Mutations in a Minibinder for a Peptidase M23 Domain-Containing Protein

The target is a Peptidase M23 domain-containing protein, possibly shown here as a single domain of it.

Target sequence: MKEQPITIGFPLRGEWLAPTTPAEKIPSHGTDRMGLRYAFDFLQVNFEGKIKAFHNRSFLRYFFLGVPLESCYCWGEKIYAPCDGEVIVARDGYRERKIVHWIRDFSIAVKNGLFFNEQKDDYQQIAGNYIVIKASEGVYMAFVHLQKGSVTVSVGQNITKGMVIGNVGHSGNSTSPHLHFQVMDTSDIGHAKGLPCRFEEYEVYQAGGWTKVQNRIPGSTDRIRLLKEY

Starting design, a 78-residue minibinder: MSFKITSDNFELFAAFFFAKLDKRIAVLEYILKNNDDDDDDDDDDEYRFQLELFKRIQAIAKRIFERLMRRVRRRERR

All structures, contacts and changes in binding given here are computed predictions; none has been measured.

1. Is this binder a worse binder after p.Glu11Leu/p.Leu12Val/p.Arg24Asn than the running best, here the starting design, is? All three positions lie on the binder's first helix. Glu11 only grazes the target's Arg33, Leu12 packs against the target's Arg33, Met34 and Gly113, and Arg24 hydrogen-bonds to the target's Tyr62.
Result: Yes, it is predicted to bind far worse, so the running best stays. Leu11 has no lasting contact, Val12 loses Gly113, and Asn24 merely grazes the target's Trp102. Shorter side chains at 12 and 24 may reach too little of the target, though the three mutations cannot be separated.

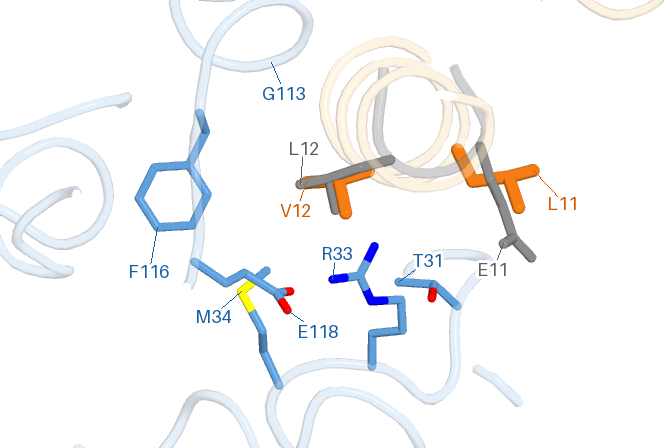
Close-up of p.Leu12Val and p.Glu11Leu, with old side chains gray, new ones orange and target residues, including Arg33, Met34 and Gly113, blue. These views use one predicted model apiece and draw its polar contacts as dashes; the text counts only contacts that most of the models share.

2. Tell me if p.Ala15Gln/p.Glu46Lys/p.Tyr47Trp compromises binding. On helix 1, Ala15 packs against the target's Gly30 and Thr31. On helix 2, Glu46 packs against the target's Phe59, and Tyr47's side chain hydrogen-bonds to the backbone of the target's Ala53.
Result: Yes, binding is predicted to be badly compromised, and the running best stays. The model finds no placement it trusts, so the new contacts cannot be read. One possibility is that Gln15, much larger than Ala, crowds the target's loop.

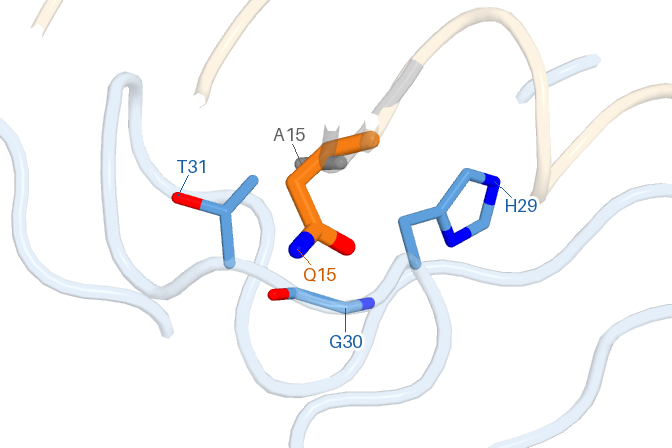
Close-up of p.Ala15Gln with the target's His29, Gly30 and Thr31.

3. Would p.Leu12Ile/p.Asp41Leu/p.Glu46Arg make the binder better? Leu12 packs against the target's Arg33, Met34 and Gly113. Asp41, in the loop between the helices, forms a salt bridge with the target's Lys50, and Glu46 packs against the target's Phe59.
Result: Probably not; it looks far worse, and the running best stays. Ile12 keeps all of Leu12's contacts, while Leu41 and Arg46 hold none. The likelier loss is at 41, where an uncharged Leu cannot pair with Lys50.

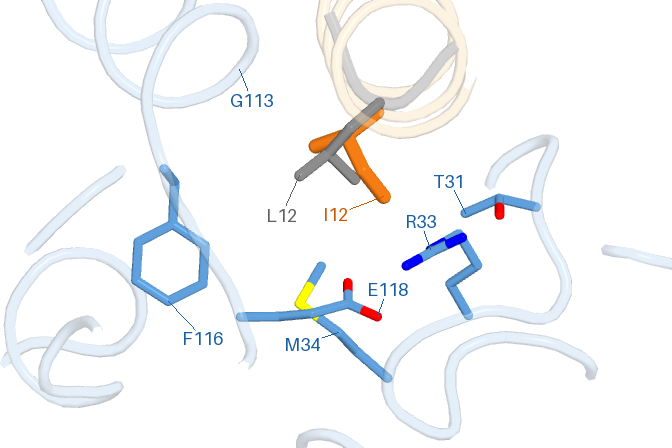
Close-up of p.Leu12Ile with target residues including Arg33, Met34 and Gly113.

4. Does p.Asn9Val/p.Tyr30Glu/p.Asn35Trp make this binder a weaker binder of the target? All three are on helix 1. Asn9 packs against the target's Leu114 and hydrogen-bonds to the backbone of Phe116. Tyr30 packs against the target's Leu17, Phe47, Ile51, Thr221 and Arg223. Asn35 packs against Lys50 and Ile51 and hydrogen-bonds to the backbone of Ile51.
Result: Yes, far weaker by prediction; the running best stays. The predicted pose is too uncertain to show new contacts. Glu30 probably suits the spot poorly, since it brings a charge to a largely apolar patch.

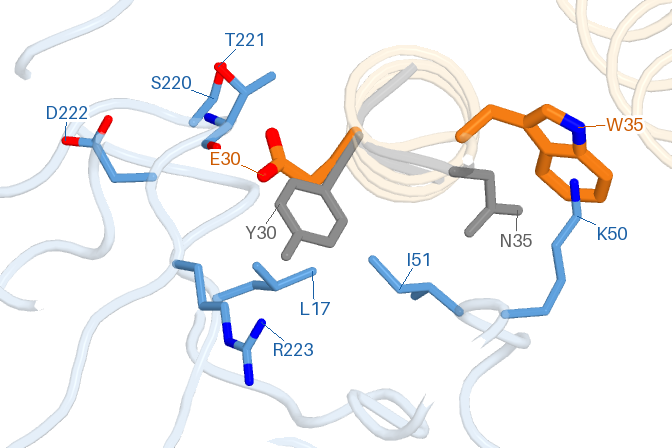
Close-up of p.Tyr30Glu and p.Asn35Trp, the variant laid onto the earlier design's pose, with target residues including Leu17, Ile51 and Arg223.

5. May I ask you to tell me whether the p.Ile5Val/p.Leu12Glu/p.Tyr30His variant binds the target less or more avidly than the running best? Ile5, in the loop before helix 1, packs against the target's Leu114. Leu12 covers Arg33, Met34 and Gly113, and Tyr30 covers the patch around Leu17, Phe47 and Ile51.
Result: Far less avidly, the model predicts, and the running best stays. No reliable pose emerges. A plausible cause is Glu12, which sets a charge beside apolar Met34.

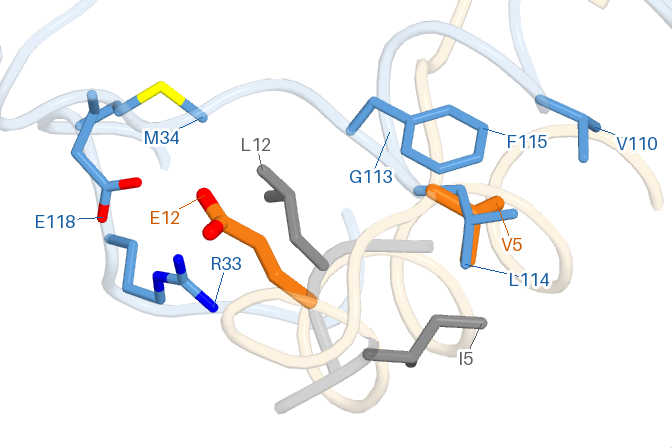
Close-up of p.Leu12Glu and p.Ile5Val, the variant laid onto the earlier design's pose, with target residues including Arg33, Met34 and Leu114.

6. When comparing with the running best, could you kindly tell me if the p.Ile5Met/p.Asn9Trp/p.Ala15Thr version has better predicted binding to the target? Ile5 packs against the target's Leu114, Asn9 against Leu114 with a hydrogen bond to the backbone of Phe116, and Ala15 against Gly30 and Thr31.
Result: No, predicted binding has declined a great deal, and the running best stays. Met5 makes no steady contact. Trp9 keeps Leu114 but loses the hydrogen bond, while Thr15 keeps both of Ala15's contacts. Nearby, binder residues Leu12 and Phe16 also lose packing, perhaps because the bulky Trp9 disturbs the fit.

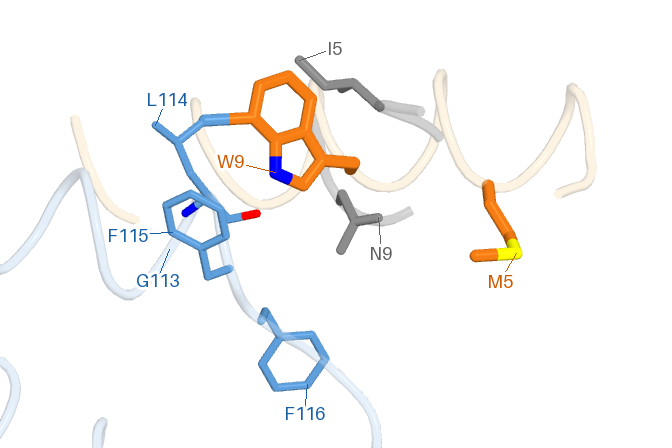
Close-up of p.Asn9Trp and p.Ile5Met with the target's Gly113, Leu114, Phe115 and Phe116.

7. Is this binder a worse binder after p.Asp22Tyr/p.Lys23Ile/p.Asp44Asn than the running best is? Each old residue forms a salt bridge: Asp22 with the target's Lys25, Lys23 with Asp41, and Asp44, on helix 2, with Lys50. Lys23 also packs against Pro19 and Leu43 and hydrogen-bonds to His178.
Result: Yes, it is predicted to bind far worse, and the running best stays. The new interface is not modelled with confidence. All three replacements are uncharged, so the likely cost is the lost charge pairing.

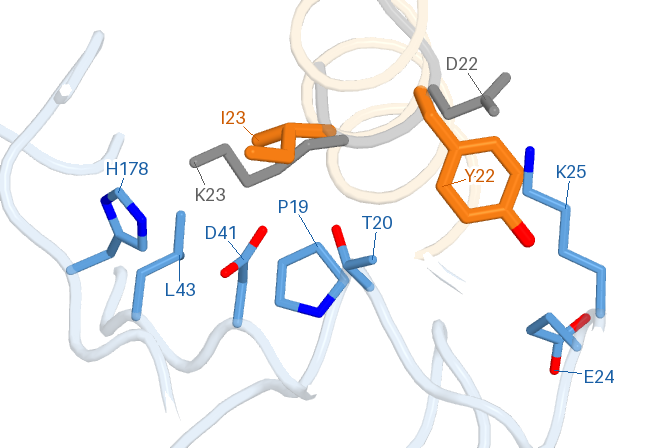
Close-up of p.Lys23Ile and p.Asp22Tyr with target residues including Lys25, Asp41 and His178.

8. Tell me if p.Phe16Tyr/p.Ala19Glu/p.Tyr47Val compromises binding. On helix 1, Phe16 packs against the target's Met34, Asn112, Gly113 and Ile126, and Ala19 against His29. Tyr47 hydrogen-bonds to the backbone of Ala53.
Result: Yes, binding is predicted to be badly compromised; the running best stays. Tyr16 loses Met34 and Ile126. Glu19 gains a hydrogen bond to the target's Thr20 but sits close to the like-charged Asp41. Val47 touches nothing steadily, and its side chain cannot hydrogen-bond as Tyr47's does, which may be part of the loss.

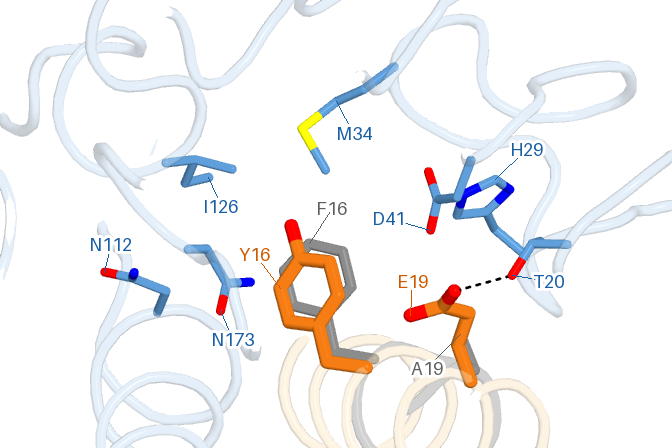
Close-up of p.Phe16Tyr and p.Ala19Glu with target residues including Thr20, Met34, Asp41 and Ile126.

9. Would p.Ala19Tyr/p.Glu46Thr/p.Gln50Tyr make the binder better? Ala19 packs against the target's His29, while Glu46 and Gln50, both on helix 2, pack against Phe59.
Result: Probably not; it looks worse, and the running best stays. Tyr19 touches Thr20 and His29 and hydrogen-bonds to Asp41, and Tyr50 covers Phe59 and Phe63, but Thr46 only grazes Phe59. The new contacts alone do not explain the decline. Phe16 and Lys23 of the binder lose some packing, possibly displaced by the larger side chains.

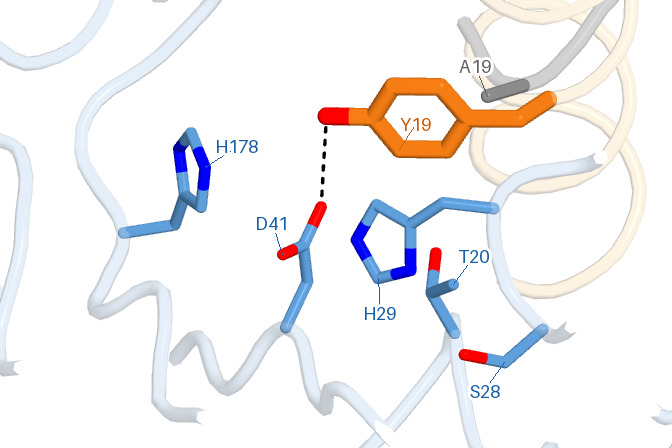
Close-up of p.Ala19Tyr with target residues including Thr20, His29 and Asp41.

10. Does p.Leu21Met/p.Tyr30Arg/p.Tyr47Ala make this binder a weaker binder of the target? Leu21, on helix 1, packs against the target's Phe106. Tyr30 packs against Leu17, Phe47, Ile51, Thr221 and Arg223, and Tyr47 hydrogen-bonds to the backbone of Ala53.
Result: Yes, much weaker by prediction, and the running best stays. The model gives no dependable view of the new contacts. Arg30 would bring a positive charge to a patch that already holds the target's Arg223, a likely source of repulsion.

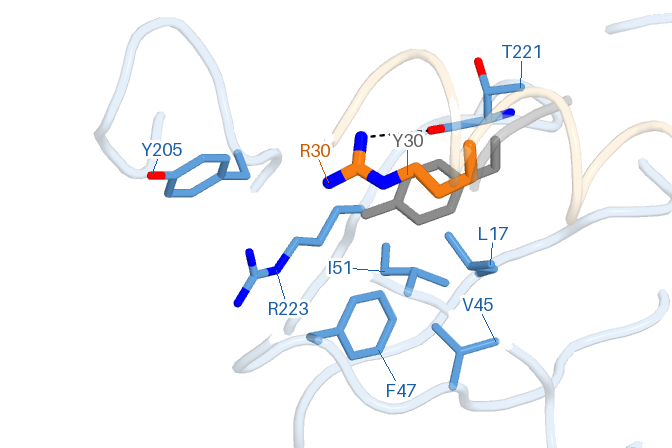
Close-up of p.Tyr30Arg with target residues including Leu17, Phe47, Ile51 and Arg223.

11. May I ask you to tell me whether the p.Phe17Met/p.Lys23Phe/p.Glu46Val variant binds the target less or more avidly than the running best? Phe17, on helix 1, packs against the target's Phe106. Lys23 packs against Pro19, Asp41 and Leu43, with a salt bridge to Asp41 and a hydrogen bond to His178. Glu46 packs against Phe59.
Result: Less avidly, by prediction, and the running best stays. Met17 keeps Phe106 and adds Val110. Phe23 still packs against Pro19, Asp41 and Leu43, and now His178, but being uncharged it cannot form the salt bridge, a probable cost. Val46 has no steady contact.

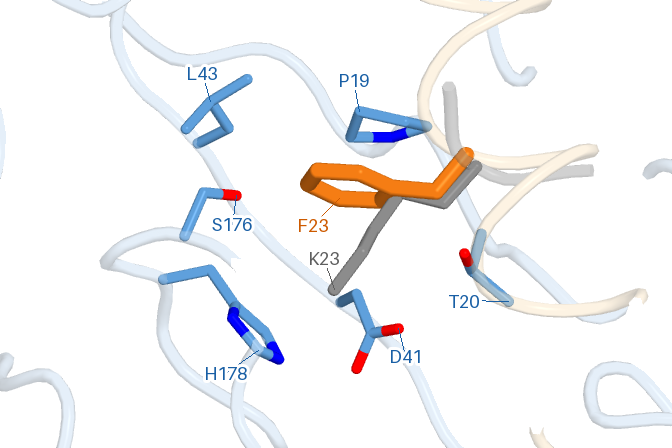
Close-up of p.Lys23Phe with target residues including Pro19, Asp41, Leu43 and His178.

12. When comparing with the running best, could you kindly tell me if the p.Glu11Leu/p.Val27Asp/p.Glu46Leu version is predicted to bind the target better? Glu11 grazes the target's Arg33, Val27 on helix 1 packs against Pro19 and Leu43, and Glu46 packs against Phe59.
Result: No, predicted binding has declined sharply, and the running best stays. The pose is too doubtful to interpret. Asp27 is a reasonable suspect, since it would turn a charge toward apolar Pro19 and Leu43.

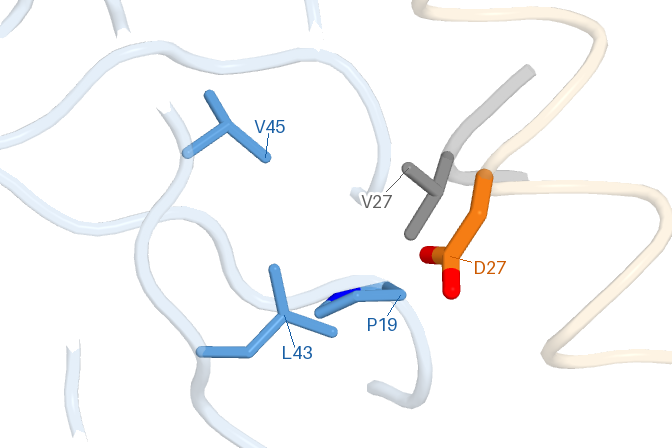
Close-up of p.Val27Asp with the target's Pro19, Leu43 and Val45.

13. Is this binder a worse binder after p.Glu11Asp/p.Leu12Lys/p.Tyr30Asn than the running best is? Glu11 grazes the target's Arg33, Leu12 packs against Arg33, Met34 and Gly113, and Tyr30 packs against the patch around Leu17, Phe47 and Ile51.
Result: Yes, it is predicted to bind far worse, and the running best stays. No new contacts can be assigned with confidence. Lys12 would probably be repelled by the target's Arg33.

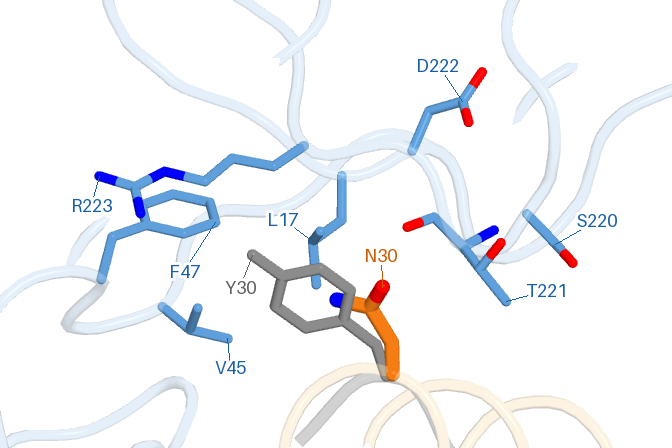
Close-up of p.Tyr30Asn with target residues including Leu17, Phe47, Thr221 and Arg223.

14. Tell me if p.Asn9Leu/p.Leu12Thr/p.Ile31Glu compromises binding. Asn9 packs against the target's Leu114 and hydrogen-bonds to the backbone of Phe116. Leu12 packs against Arg33, Met34 and Gly113, and Ile31, on helix 1, against Ile51 and Ala53.
Result: Yes, binding is predicted to be severely compromised, and the running best stays. Again the model cannot settle the interface. Leu9 could not make Asn9's side-chain hydrogen bond, which may contribute.

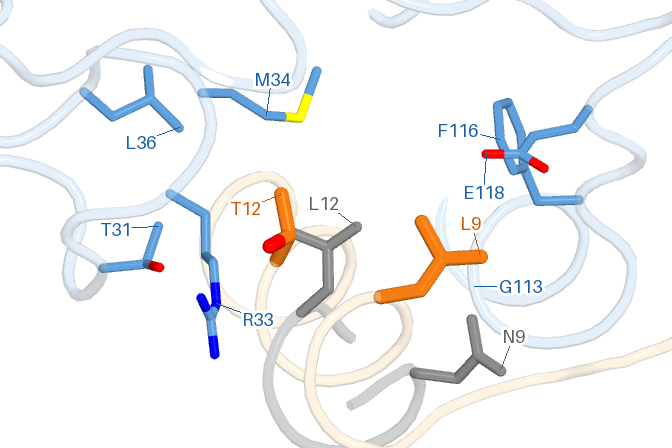
Close-up of p.Leu12Thr and p.Asn9Leu with target residues including Arg33, Met34, Gly113 and Phe116.

15. Would p.Lys20Glu/p.Arg24His/p.Asp38Arg make the binder better? On helix 1, Lys20 packs against the target's Phe106, Ala109 and Thr175 and hydrogen-bonds to the backbone of Asn173, and Arg24 hydrogen-bonds to Tyr62. Asp38, in the loop, has no steady contact.
Result: Probably, yes; it is predicted to bind better, and all three mutations carry forward in the new running best. Glu20 hydrogen-bonds to the side chain and backbone of Thr175, despite lying near like-charged Asp41. His24 packs against Phe106 and Thr175 and hydrogen-bonds to Thr175. Arg38 still touches nothing. The new polar contacts at Thr175 may account for the gain.

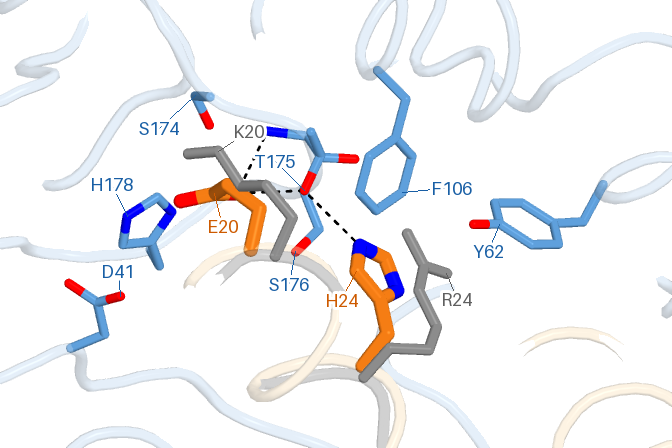
Close-up of p.Lys20Glu and p.Arg24His with target residues including Asp41, Tyr62, Phe106 and Thr175.

16. Does p.Phe13Gly/p.Ala19Ser/p.Ala26Val make this binder a weaker binder of the target? All three are on helix 1. Phe13 packs against the target's Val110, Gly113 and Leu114, Ala19 against His29, and Ala26 against Pro19.
Result: No, a stronger one by prediction, and all three mutations join the running best. Gly13 only grazes its old partners, so the contacts do not explain why losing Phe13 is tolerated. Ser19 keeps His29. Val26 packs against Pro19 and Ser220, and its larger apolar side chain may help.

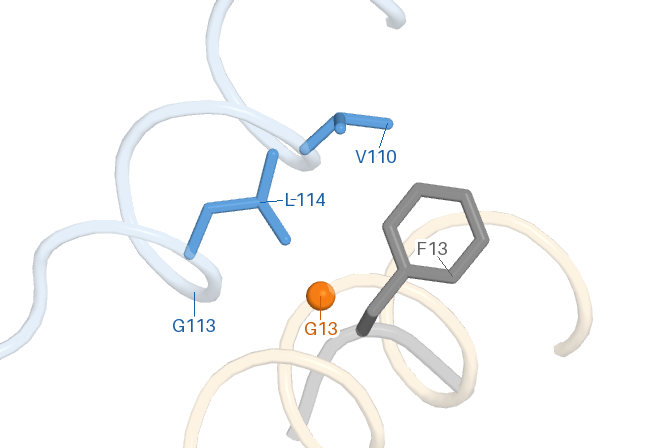
Close-up of p.Phe13Gly with the target's Val110, Gly113 and Leu114.

17. May I ask you to tell me whether the p.Leu12Gln/p.Glu20Phe/p.Asp37Tyr variant binds the target less or more avidly than the running best? Leu12 now packs against the target's Arg33, Met34, Gly113 and Phe116. Glu20 packs against Phe106 and Thr175 and hydrogen-bonds to Thr175. Asp37, in the loop, has no steady contact.
Result: Less avidly, by prediction, and the running best stays. Gln12 hydrogen-bonds to Arg33 and to the backbone of Gly113 but loses Met34 and Phe116. Phe20 packs against Phe106, Ala109, Asn173 and Thr175, yet cannot replace Glu20's hydrogen bonds, a likely cost. Tyr37 touches nothing steadily.

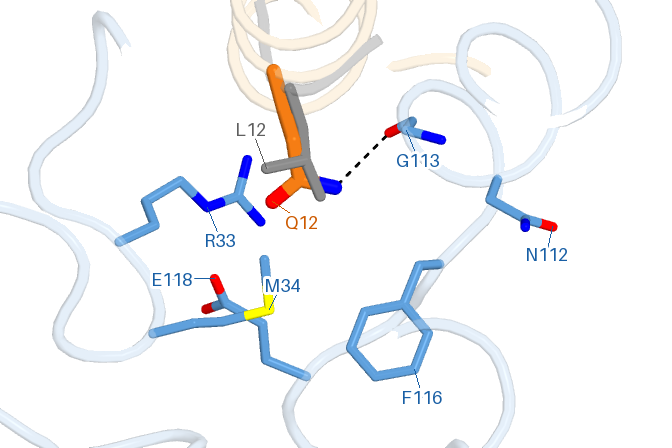
Close-up of p.Leu12Gln with target residues including Arg33, Met34, Gly113 and Phe116.

The overall best is design 16, which carries p.Phe13Gly/p.Ala19Ser/p.Lys20Glu/p.Arg24His/p.Ala26Val/p.Asp38Arg and is predicted to bind far better than the starting design.

Final design: MSFKITSDNFELGAAFFFSELDKHIVVLEYILKNNDDRDDDDDDDEYRFQLELFKRIQAIAKRIFERLMRRVRRRERR

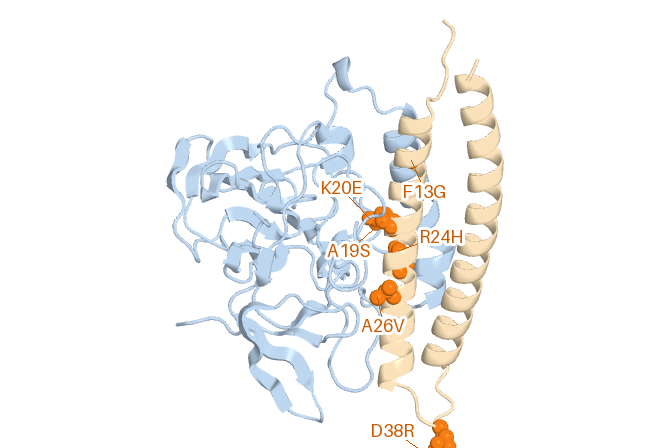
The whole final complex, with the target pale blue, the binder pale orange, and the side chains that differ from the start shown as orange spheres.

What this target wants from a binder

The predictions favor a first helix that carries most of the interface. At position 12 they favor Leu, against the target's Arg33, Met34 and Gly113: every substitute falls in a losing design, even Ile, which keeps the same contacts. At position 30 they favor an aromatic Tyr over Glu, His, Arg or Asn, and at 27 an apolar Val. Position 9 suits Asn, which can hydrogen-bond to the target's backbone. Position 23 suits Lys, which can both pack and pair with the target's Asp41.

Near the target's Thr175, Glu20 and His24 look favorable as a pair. Small Ser19 and apolar Val26 sit in the best design, as does Gly13, for reasons the contacts leave open. On helix 2, Tyr47 is favored for its hydrogen bond to the backbone of Ala53, and no replacement for Glu46 appears in a winning design. Acidic residues at 41 and 44 suit the target's Lys50.

The predictions advise against charges on the apolar patches facing positions 12, 27, 30 and 31, and against giving up salt bridges. Because every design changes three positions at once, each of these lessons is a lead rather than an isolated effect.